Our target is the 50S ribosomal protein L30 from Candidatus Woesearchaeota, and our binder is a nanobody of 120 residues.

The target sequence: MAKKQKAQDQQVVGEDSTLKELRQKITDNKVVLGTERVLKALREQAVERVLVARNCPDQIRNDLVHYAALVNIPIITLGLNNEELGVFCKKNFFVSVLATQ

The starting design: QVQLQESGGGLVQPGGSLRLSCTASESIFRLIAMGWYRQISGKERELVARIYSSGGLKDYSDSVKGRFTITRDNTKNTVYLQMNSLKRGDTAVYYCNAAVLWPDRIEDIWGQGTQVTVSS

Co-folded model of the target and the binder:
């Protein structure tokens, strides 16, 4: 049985491996960017995990925690802020929320 | 307008070391990230190392991890790439990259590139 996951993330240990896995997913076109697209993907049960920027607004984070818990999907808070996560995703815009598939 | 001044590079024997530097010309714009990509002859440009401005998080390709170190001079918009234990497979043109924040977008700025050759 899988452990229940808290909505809170583990920021220190494992971050390098999380970013490496995320980069692979970006390369494979298996990411969904943006709050509305992530919420839609959660409803369609097409999400492996949700990742949020360090400075993701609390209201958005709380909504994601609520909906991800309903479908038992973990949420991870990254050490990157929204500007840096946009760069990481190879976009010219900010990214506060994304999901892997 | 932001421009990148690259220096370093050259010819070195296998096992040797080189240090690249890159300075962004403007200090008043926000640099989100700086680093290097490389283009090995006949291949597409690939990430080598990047350092993010907030928190100083560093990102390395697997092929250079443990051998290359990226560092930042917080006062000069300058990054350094210390390349140790160089191998023939590291031969490439190395391009400095900066991700720059404008009021409504992020823009990639590229240097002209510097040749690194690892050869006996």
């Amino acid at each position: 049985m899988a452990k229940k996951q808290k909505a809170q993330d583990q920021q220190v240990v494992g971050e390098d491996s999380t970013l490496k896995e995320l980069r692979q997913k970006i390369t494979d076109n298996k990411v969904v960017l943006g709050t509305e697209r992530v919420l839609k993907a959660l409803r369609e049960q097409a999400v492996e995990r949700v990742l949020v920027a360090r400075n993701c607004p609390d209201q958005i984070r709380n909504d994601l925690v609520h909906y991800a818990a309903l479908v038992n999907i973990p949420i991870i808070t990254l050490g990157l802020n929204n500007e840096e996560l946009g760069v990481f995703c190879k976009k010219n815009f900010f990214v506060s929320v994304l999901a892997t598939q | 307008q932001v421009q990148l001044q690259e220096s370093g590079g050259g010819l070195v024997q296998p096992g040797g070391s080189l240090r690249l530097s890159c300075t962004a010309s403007e200090s008043i714009f926000r640099l989100i990230a700086m680093g290097w990509y490389r283009q090995i002859s006949g291949k597409e440009r690939e990430l080598v190392a990047r350092i993010y401005s907030s928190g100083g998080l560093k990102d390395y390709s697997d092929s250079v991890k443990g051998r290359f170190t990226i560092t930042r001079d917080n006062t000069k918009n300058t990054v350094y790439l210390q390349m140790n234990s160089l191998k023939r497979g590291d031969t490439a043109v190395y391009y400095c990259n900066a991700a720059v924040l404008w009021p409504d977008r992020i823009e990639d700025i590229w240097g002209q590139g510097t040749q690194v050759t690892v050869s006996s």

Every structure and every effect on binding here comes from computation, and none has been measured. Numbering runs sequentially along each chain, with no antibody scheme.

The nanobody sits across a helical stretch of the target and the loops beside it. Target Val87 lies in the middle, surrounded by the binder's Ile32, Arg50, Tyr52, Ala99 and Ile106. Tyr52, in CDR2, also covers target Leu80, Glu84 and Phe88, while CDR3 reaches target Asn92 and Phe94. Around the edge, binder Arg30, Asp59 and Asp62 form salt bridges with target Glu83, Arg23 and Lys20, respectively. Each substitution is made in the binder, on the best design so far.

## Positions 101 and 106

Leu101→Asn + Ile106→Asp is computed to be unfavorable. Both CDR3 residues originally rest against target Phe94, and Ile106 also meets target Val87 and Asn92. With polar replacements, the variant cannot be placed reliably on the target. Lost hydrophobic contact is a plausible cause, but we cannot yet separate the two substitutions.

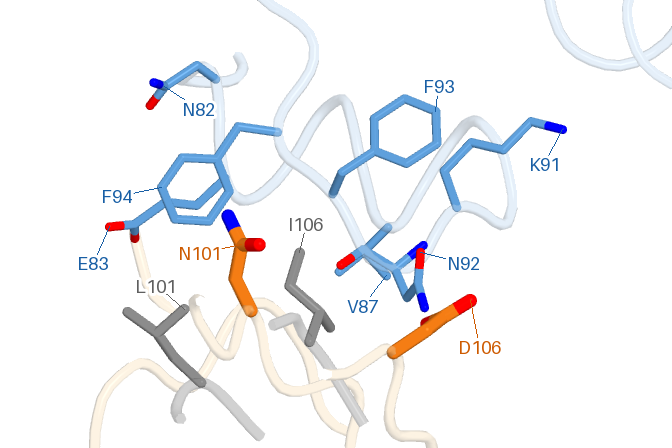
Leu101→Asn + Ile106→Asp laid onto the earlier pose near target Val87, Asn92 and Phe94, with old side chains gray, new ones orange and target residues blue. In every panel, a dashed line is a polar contact in that particular model; some don't hold up in repeat predictions, and the text doesn't count them.

## Position 106

Ile106→Asp alone gives a predicted loss. Again the pose is uncertain, so we have no new contacts to read. Isoleucine lies against target Val87 and Phe94, where a carboxylate would probably give up water without finding a partner. We keep the starting design.

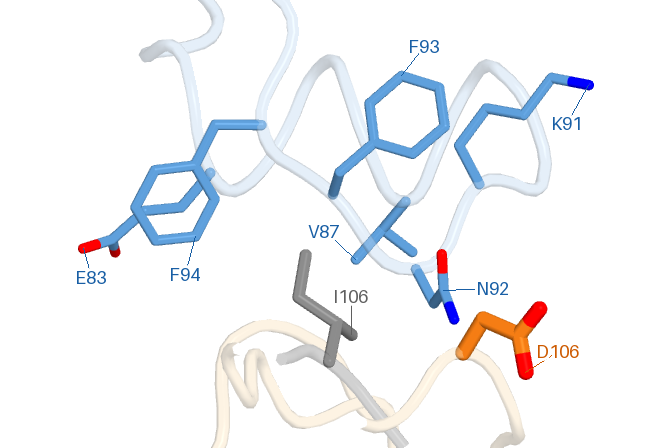
Ile106→Asp laid onto the earlier pose, beside target Val87, Asn92 and Phe94.

## Position 103

Pro103→Lys brings a large predicted gain, and this variant becomes the best design so far. Neither residue at this CDR3 position holds a lasting contact with the target, although binder Ile106 now also reaches target Gly86. Removing proline may let the loop settle differently, but the contacts do not explain a gain this large.

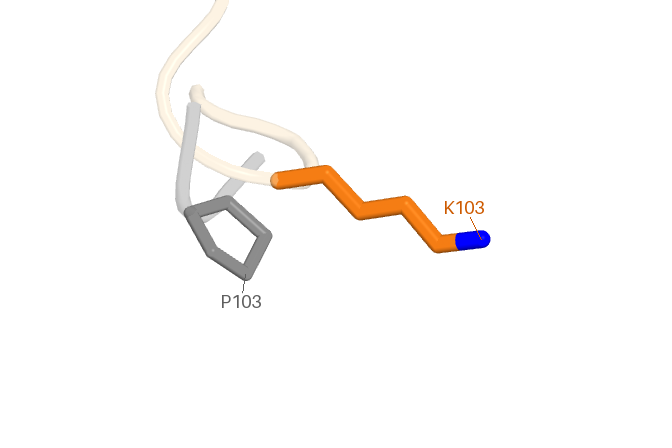
Pro103→Lys, with no target residue close enough to be drawn.

## Position 55

Gly55→Ala, in CDR2, is computed to be neutral. Glycine only grazes target Glu84, whereas alanine makes a backbone hydrogen bond to it and leans on target Leu80. The methyl group fits, but extra contacts need not mean stronger predicted binding, and we leave it out.

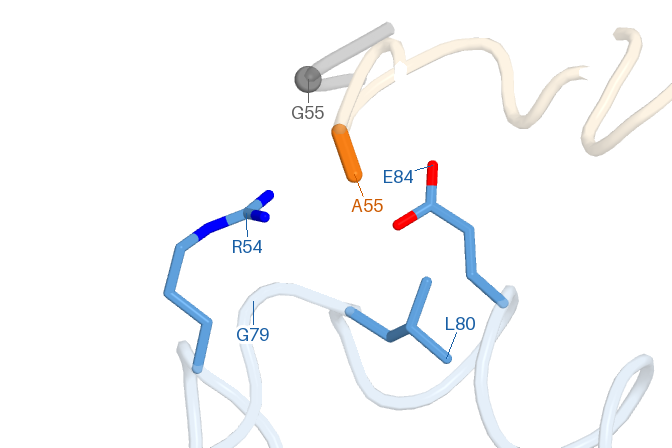
Gly55→Ala near target Leu80 and Glu84.

## Positions 55 and 59

With Gly55→Ala + Asp59→Glu we get a predicted gain, and both substitutions are carried forward. Ala55 makes the same contacts as before. Glu59 preserves the salt bridge to target Arg23, and its longer chain also lies against target Phe88. Nearby, binder Ser53 gains a backbone hydrogen bond to target Glu84 as binder Ser54 loses a hydrogen bond to it. Since alanine alone was neutral, glutamate seems to matter, either by itself or in partnership with alanine.

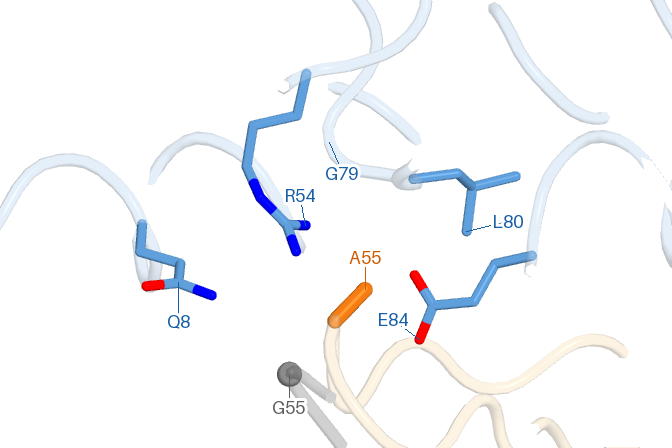
Gly55→Ala in the paired variant, near target Leu80 and Glu84.

## Position 30

Arg30→Asn leaves predicted binding about where it was. This CDR1 position lets go of target Glu83, and the salt bridge from binder Asp62 to target Lys20 disappears too. Such peripheral pairs may be worth little because water competes for them. Arg30 stays.

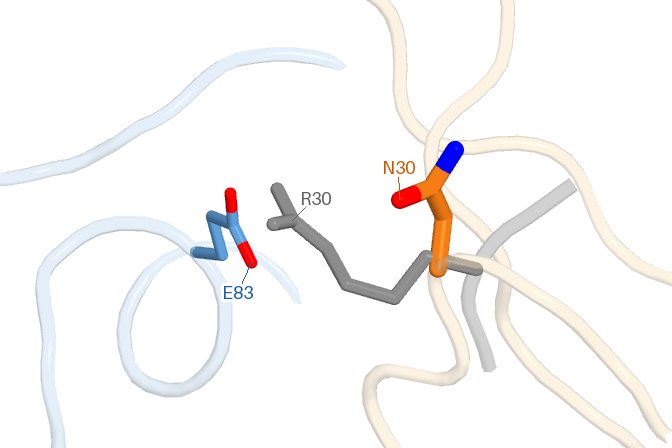
Arg30→Asn beside target Glu83.

## Positions 55 and 106

Ala55→Gly + Ile106→Asp produces a large predicted loss. Glycine gives up target Leu80 and the hydrogen bond to target Glu84. Ile106 had spanned target Gly86, Val87, Asn92, Phe93 and Phe94, but aspartate merely brushes Asn92, and binder Arg50 and Tyr52 come away from Val87. Aspartate is the likelier cause, given its earlier result alone, though glycine may contribute.

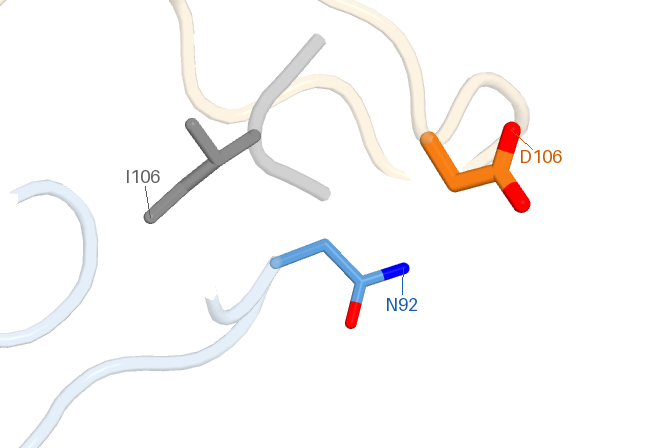
Ile106→Asp near target Asn92, with the old binder laid onto the new pose.

## Position 53

For Ser53→Lys, the prediction is essentially unchanged. Both residues hydrogen-bond to target Glu84 through the backbone, which any ordinary side chain could leave intact. The added positive charge finds no salt bridge, and we retain serine.

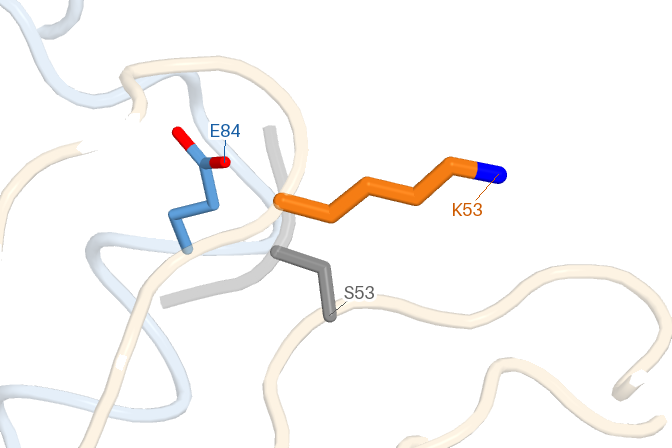
Ser53→Lys beside target Glu84.

## Position 54

Ser54→Gly is computed to be unfavorable. The backbone still bonds to target Glu84, but the hydrogen bond to the target's Arg54 goes, as does the bond from binder Ser53 to Glu84. Glycine lacks the hydroxyl and is more flexible, so it may hold this CDR2 turn less well.

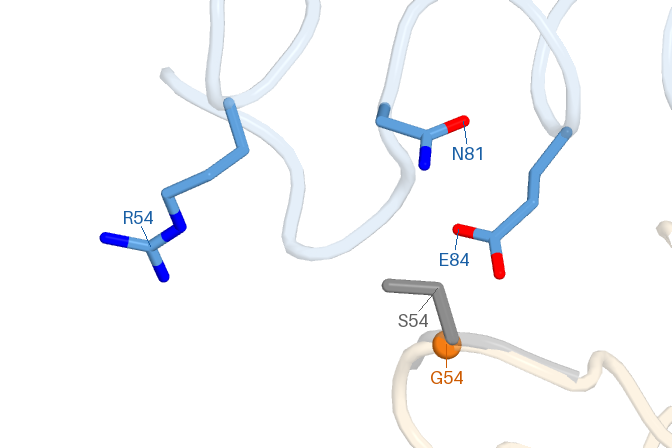
Ser54→Gly among target Arg54, Asn81 and Glu84.

## Position 106 in the current design

Ile106→Asp, made alone on the best design so far, is a large predicted loss. Aspartate touches only target Asn92, without isoleucine's backbone-to-backbone hydrogen bond. Binder Leu101 picks up target Glu83 and Val87, but Arg50 and Tyr52 lose Val87, and Ala55 loses target Leu80. The effects reach as far as CDR2, suggesting that Ile106 helps seat the whole nanobody.

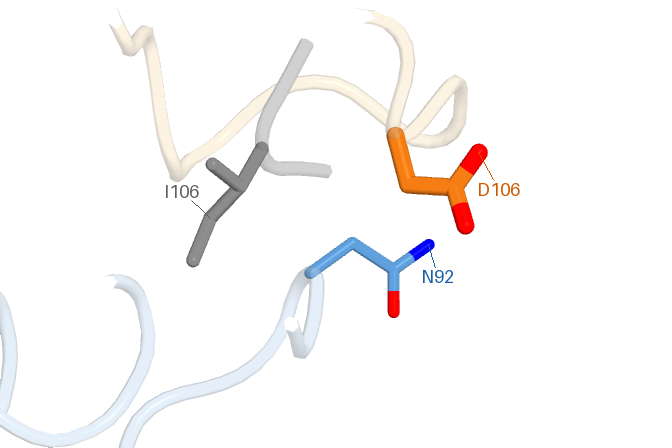
Ile106→Asp beside target Asn92, with the old binder laid onto the new pose.

## Position 50

Arg50→Trp is computed to be strongly unfavorable. Arginine, in CDR2, lies against target Val87 and close to the like charge of target Arg23. Tryptophan keeps the first contact and removes the apparent repulsion, so the contacts do not account for the result. Perhaps a rigid ring fits poorly where a flexible chain can adapt.

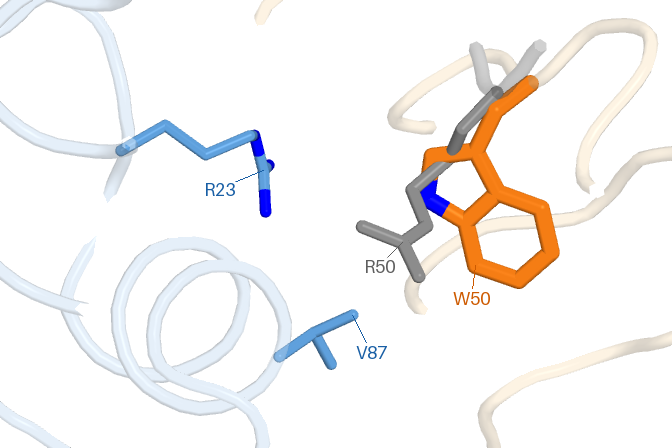
Arg50→Trp near target Arg23 and Val87.

## Positions 32 and 99

Ile32→Arg + Ala99→Met leads to a large predicted loss. Both original residues contact target Val87, and Ile32 also lies along target Glu83 and Glu84. Arginine might seem suited to those acids, yet no dependable pose emerges. Longer side chains may crowd the middle of the interface, though we cannot say which is responsible.

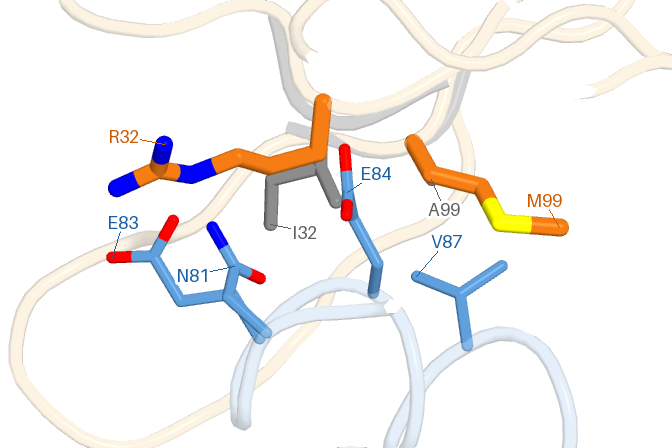
Ile32→Arg + Ala99→Met laid onto the earlier pose, near target Glu83, Glu84 and Val87.

## Positions 59 and 106

Glu59→Asp + Ile106→Asp is also strongly unfavorable in the computation. It shortens the residue that reaches target Arg23 and Phe88 and puts a charge in place of the isoleucine beside target Val87 and Phe94. The pose is too uncertain to interpret. Asp106 alone already causes a large predicted loss, so we learn little about position 59.

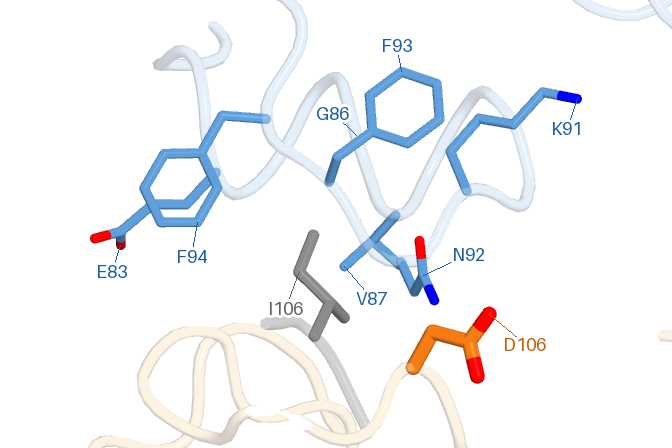
Ile106→Asp laid onto the earlier pose, near target Val87, Asn92, Phe93 and Phe94.

## Positions 50 and 55

From Arg50→His + Ala55→Asp comes a large predicted loss. Histidine scarcely reaches target Val87. Aspartate forms a salt bridge with the target's Arg54, but gives up alanine's contact with target Leu80 and its backbone bond to target Glu84. The new charge pair apparently cannot make up for what is lost, and neither substitution is isolated here.

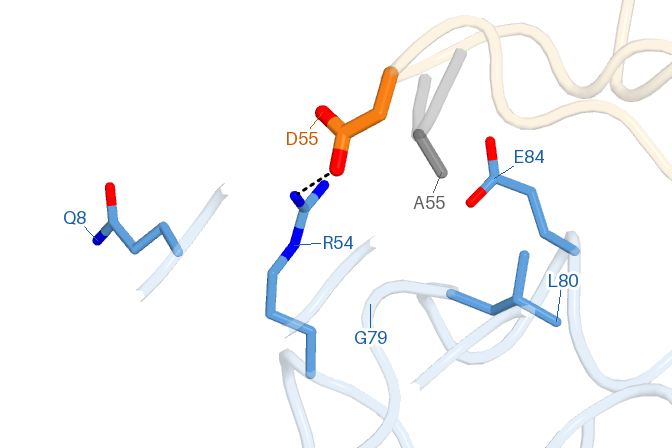
Ala55→Asp near target Arg54, Leu80 and Glu84.

## Position 105

Arg105→Thr makes no appreciable predicted difference. Either side chain only skims target Asn92, which probably explains why this CDR3 position tolerates a change in both size and charge. We keep arginine.

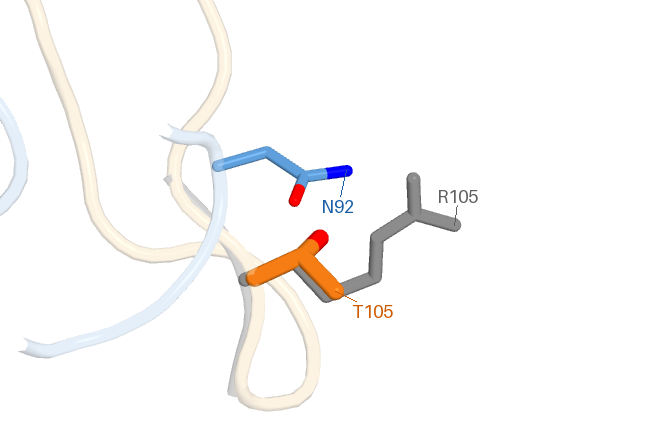
Arg105→Thr beside target Asn92.

## Position 59

Glu59→Leu gives a predicted loss. Leucine maintains contact with target Phe88 but cannot form the salt bridge to target Arg23, and a new hydrogen bond from binder Ser54 to target Asn81 does not appear to compensate. Aspartate offered the charge and leucine offers the nonpolar contact; glutamate may suit this site because it supplies both.

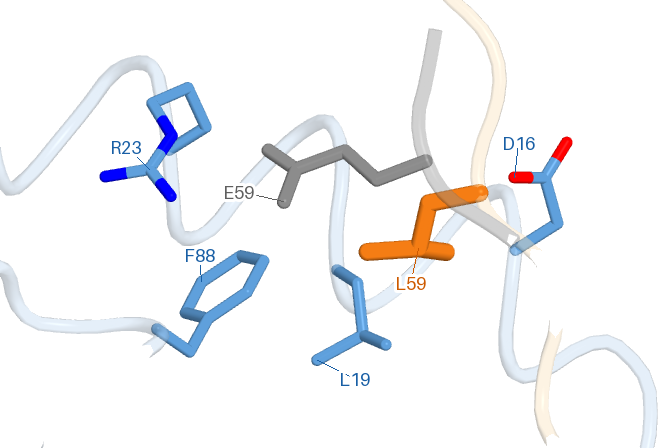
Glu59→Leu near target Arg23 and Phe88.

## Positions 33 and 57

Ala33→Ser + Leu57→Met is computed to be unfavorable. In CDR1, serine is as marginal to target Val87 as alanine was. In CDR2, methionine keeps leucine's contact with target Leu80 and adds target Leu19. These contacts offer no clear reason for the loss, and we cannot assign it to either substitution.

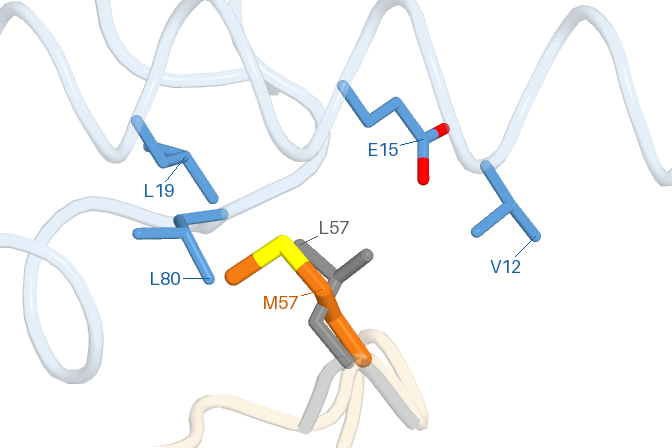
Leu57→Met near target Leu19 and Leu80.

## Another residue at position 53

Ser53→Arg is neutral by computation, and serine stays. As with lysine, the backbone hydrogen bond to target Glu84 persists and no salt bridge forms. This position seems to contribute through its main chain.

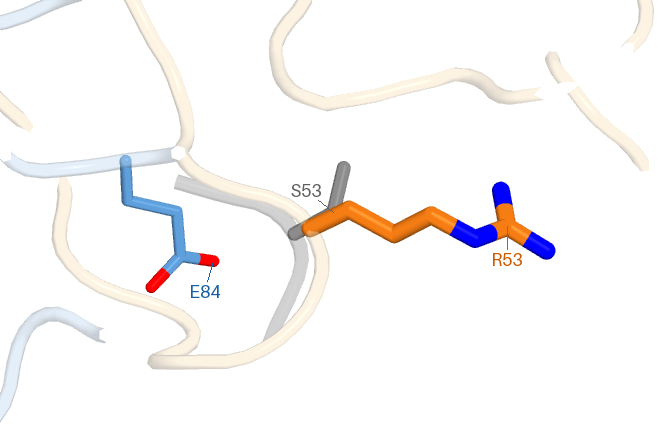
Ser53→Arg beside target Glu84.

## Position 101

Leu101→Pro is computed to be favorable, and we carry it forward. Leucine rests on target Phe94, while proline only grazes that residue and target Glu83. Binder Ala99 also loses target Val87, and binder Asp62 loses its salt bridge to target Lys20. The contacts therefore do not explain the gain; proline may instead steady CDR3 in a useful shape.

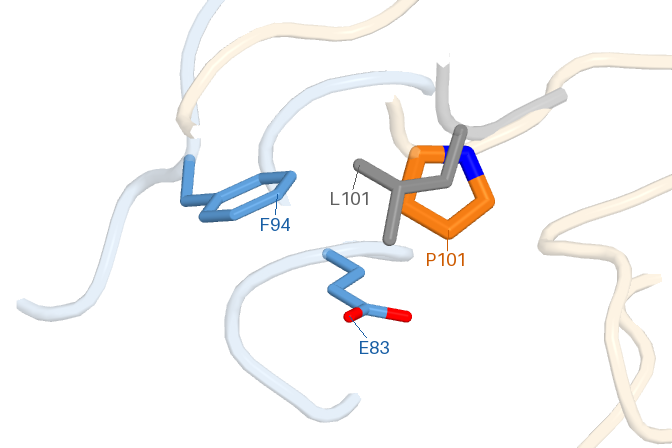
Leu101→Pro near target Glu83 and Phe94.

## What this target wants

The best design overall carries Gly55→Ala + Asp59→Glu + Leu101→Pro + Pro103→Lys. It shows a large predicted gain over the start, and its interface is modelled with confidence.

The final design: QVQLQESGGGLVQPGGSLRLSCTASESIFRLIAMGWYRQISGKERELVARIYSSAGLKEYSDSVKGRFTITRDNTKNTVYLQMNSLKRGDTAVYYCNAAVPWKDRIEDIWGQGTQVTVSS

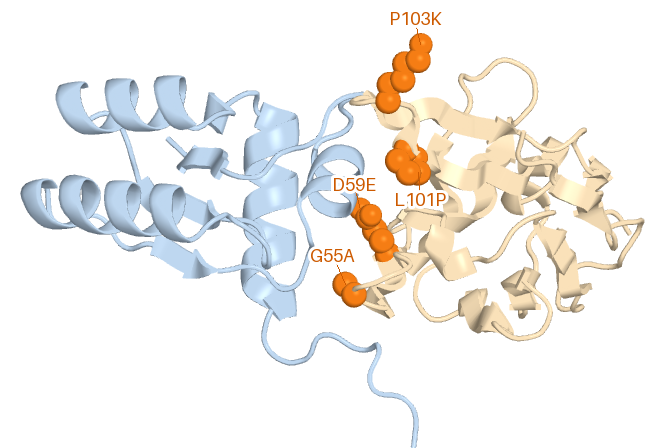
The whole final complex, with the target pale blue, the binder pale orange and side chains that differ from the start as orange spheres.

The predictions favor close, largely nonpolar contact around target Val87. The clearest case is binder Ile106, which covers that residue and the target loop from Asn92 to Phe94 while bonding to its backbone. Ile32 and Tyr52 line the same patch, although neither is tested alone, and Arg50 is preferred to tryptophan despite the nearby target Arg23.

In CDR2, they favor a turn at binder positions 53 to 55 that offers backbone hydrogen bonds to target Glu84, with serine at 54 and a small residue at 55. Leu57 covers target Leu19 and Leu80, and position 59 does best with an acid long enough to reach both target Arg23 and Phe88. In CDR3, Pro101 and Lys103 are favored with little or no direct contact, possibly through loop shape. Binder positions 30, 53 and 105 tolerate the replacements tried.

The predictions argue against aspartate at 106, a bulky ring at 50, glycine at 54 and removing the charge at 59. More tentatively, they discourage enlarging positions 32 and 99 together, or giving up close contact for a new salt bridge at the edge.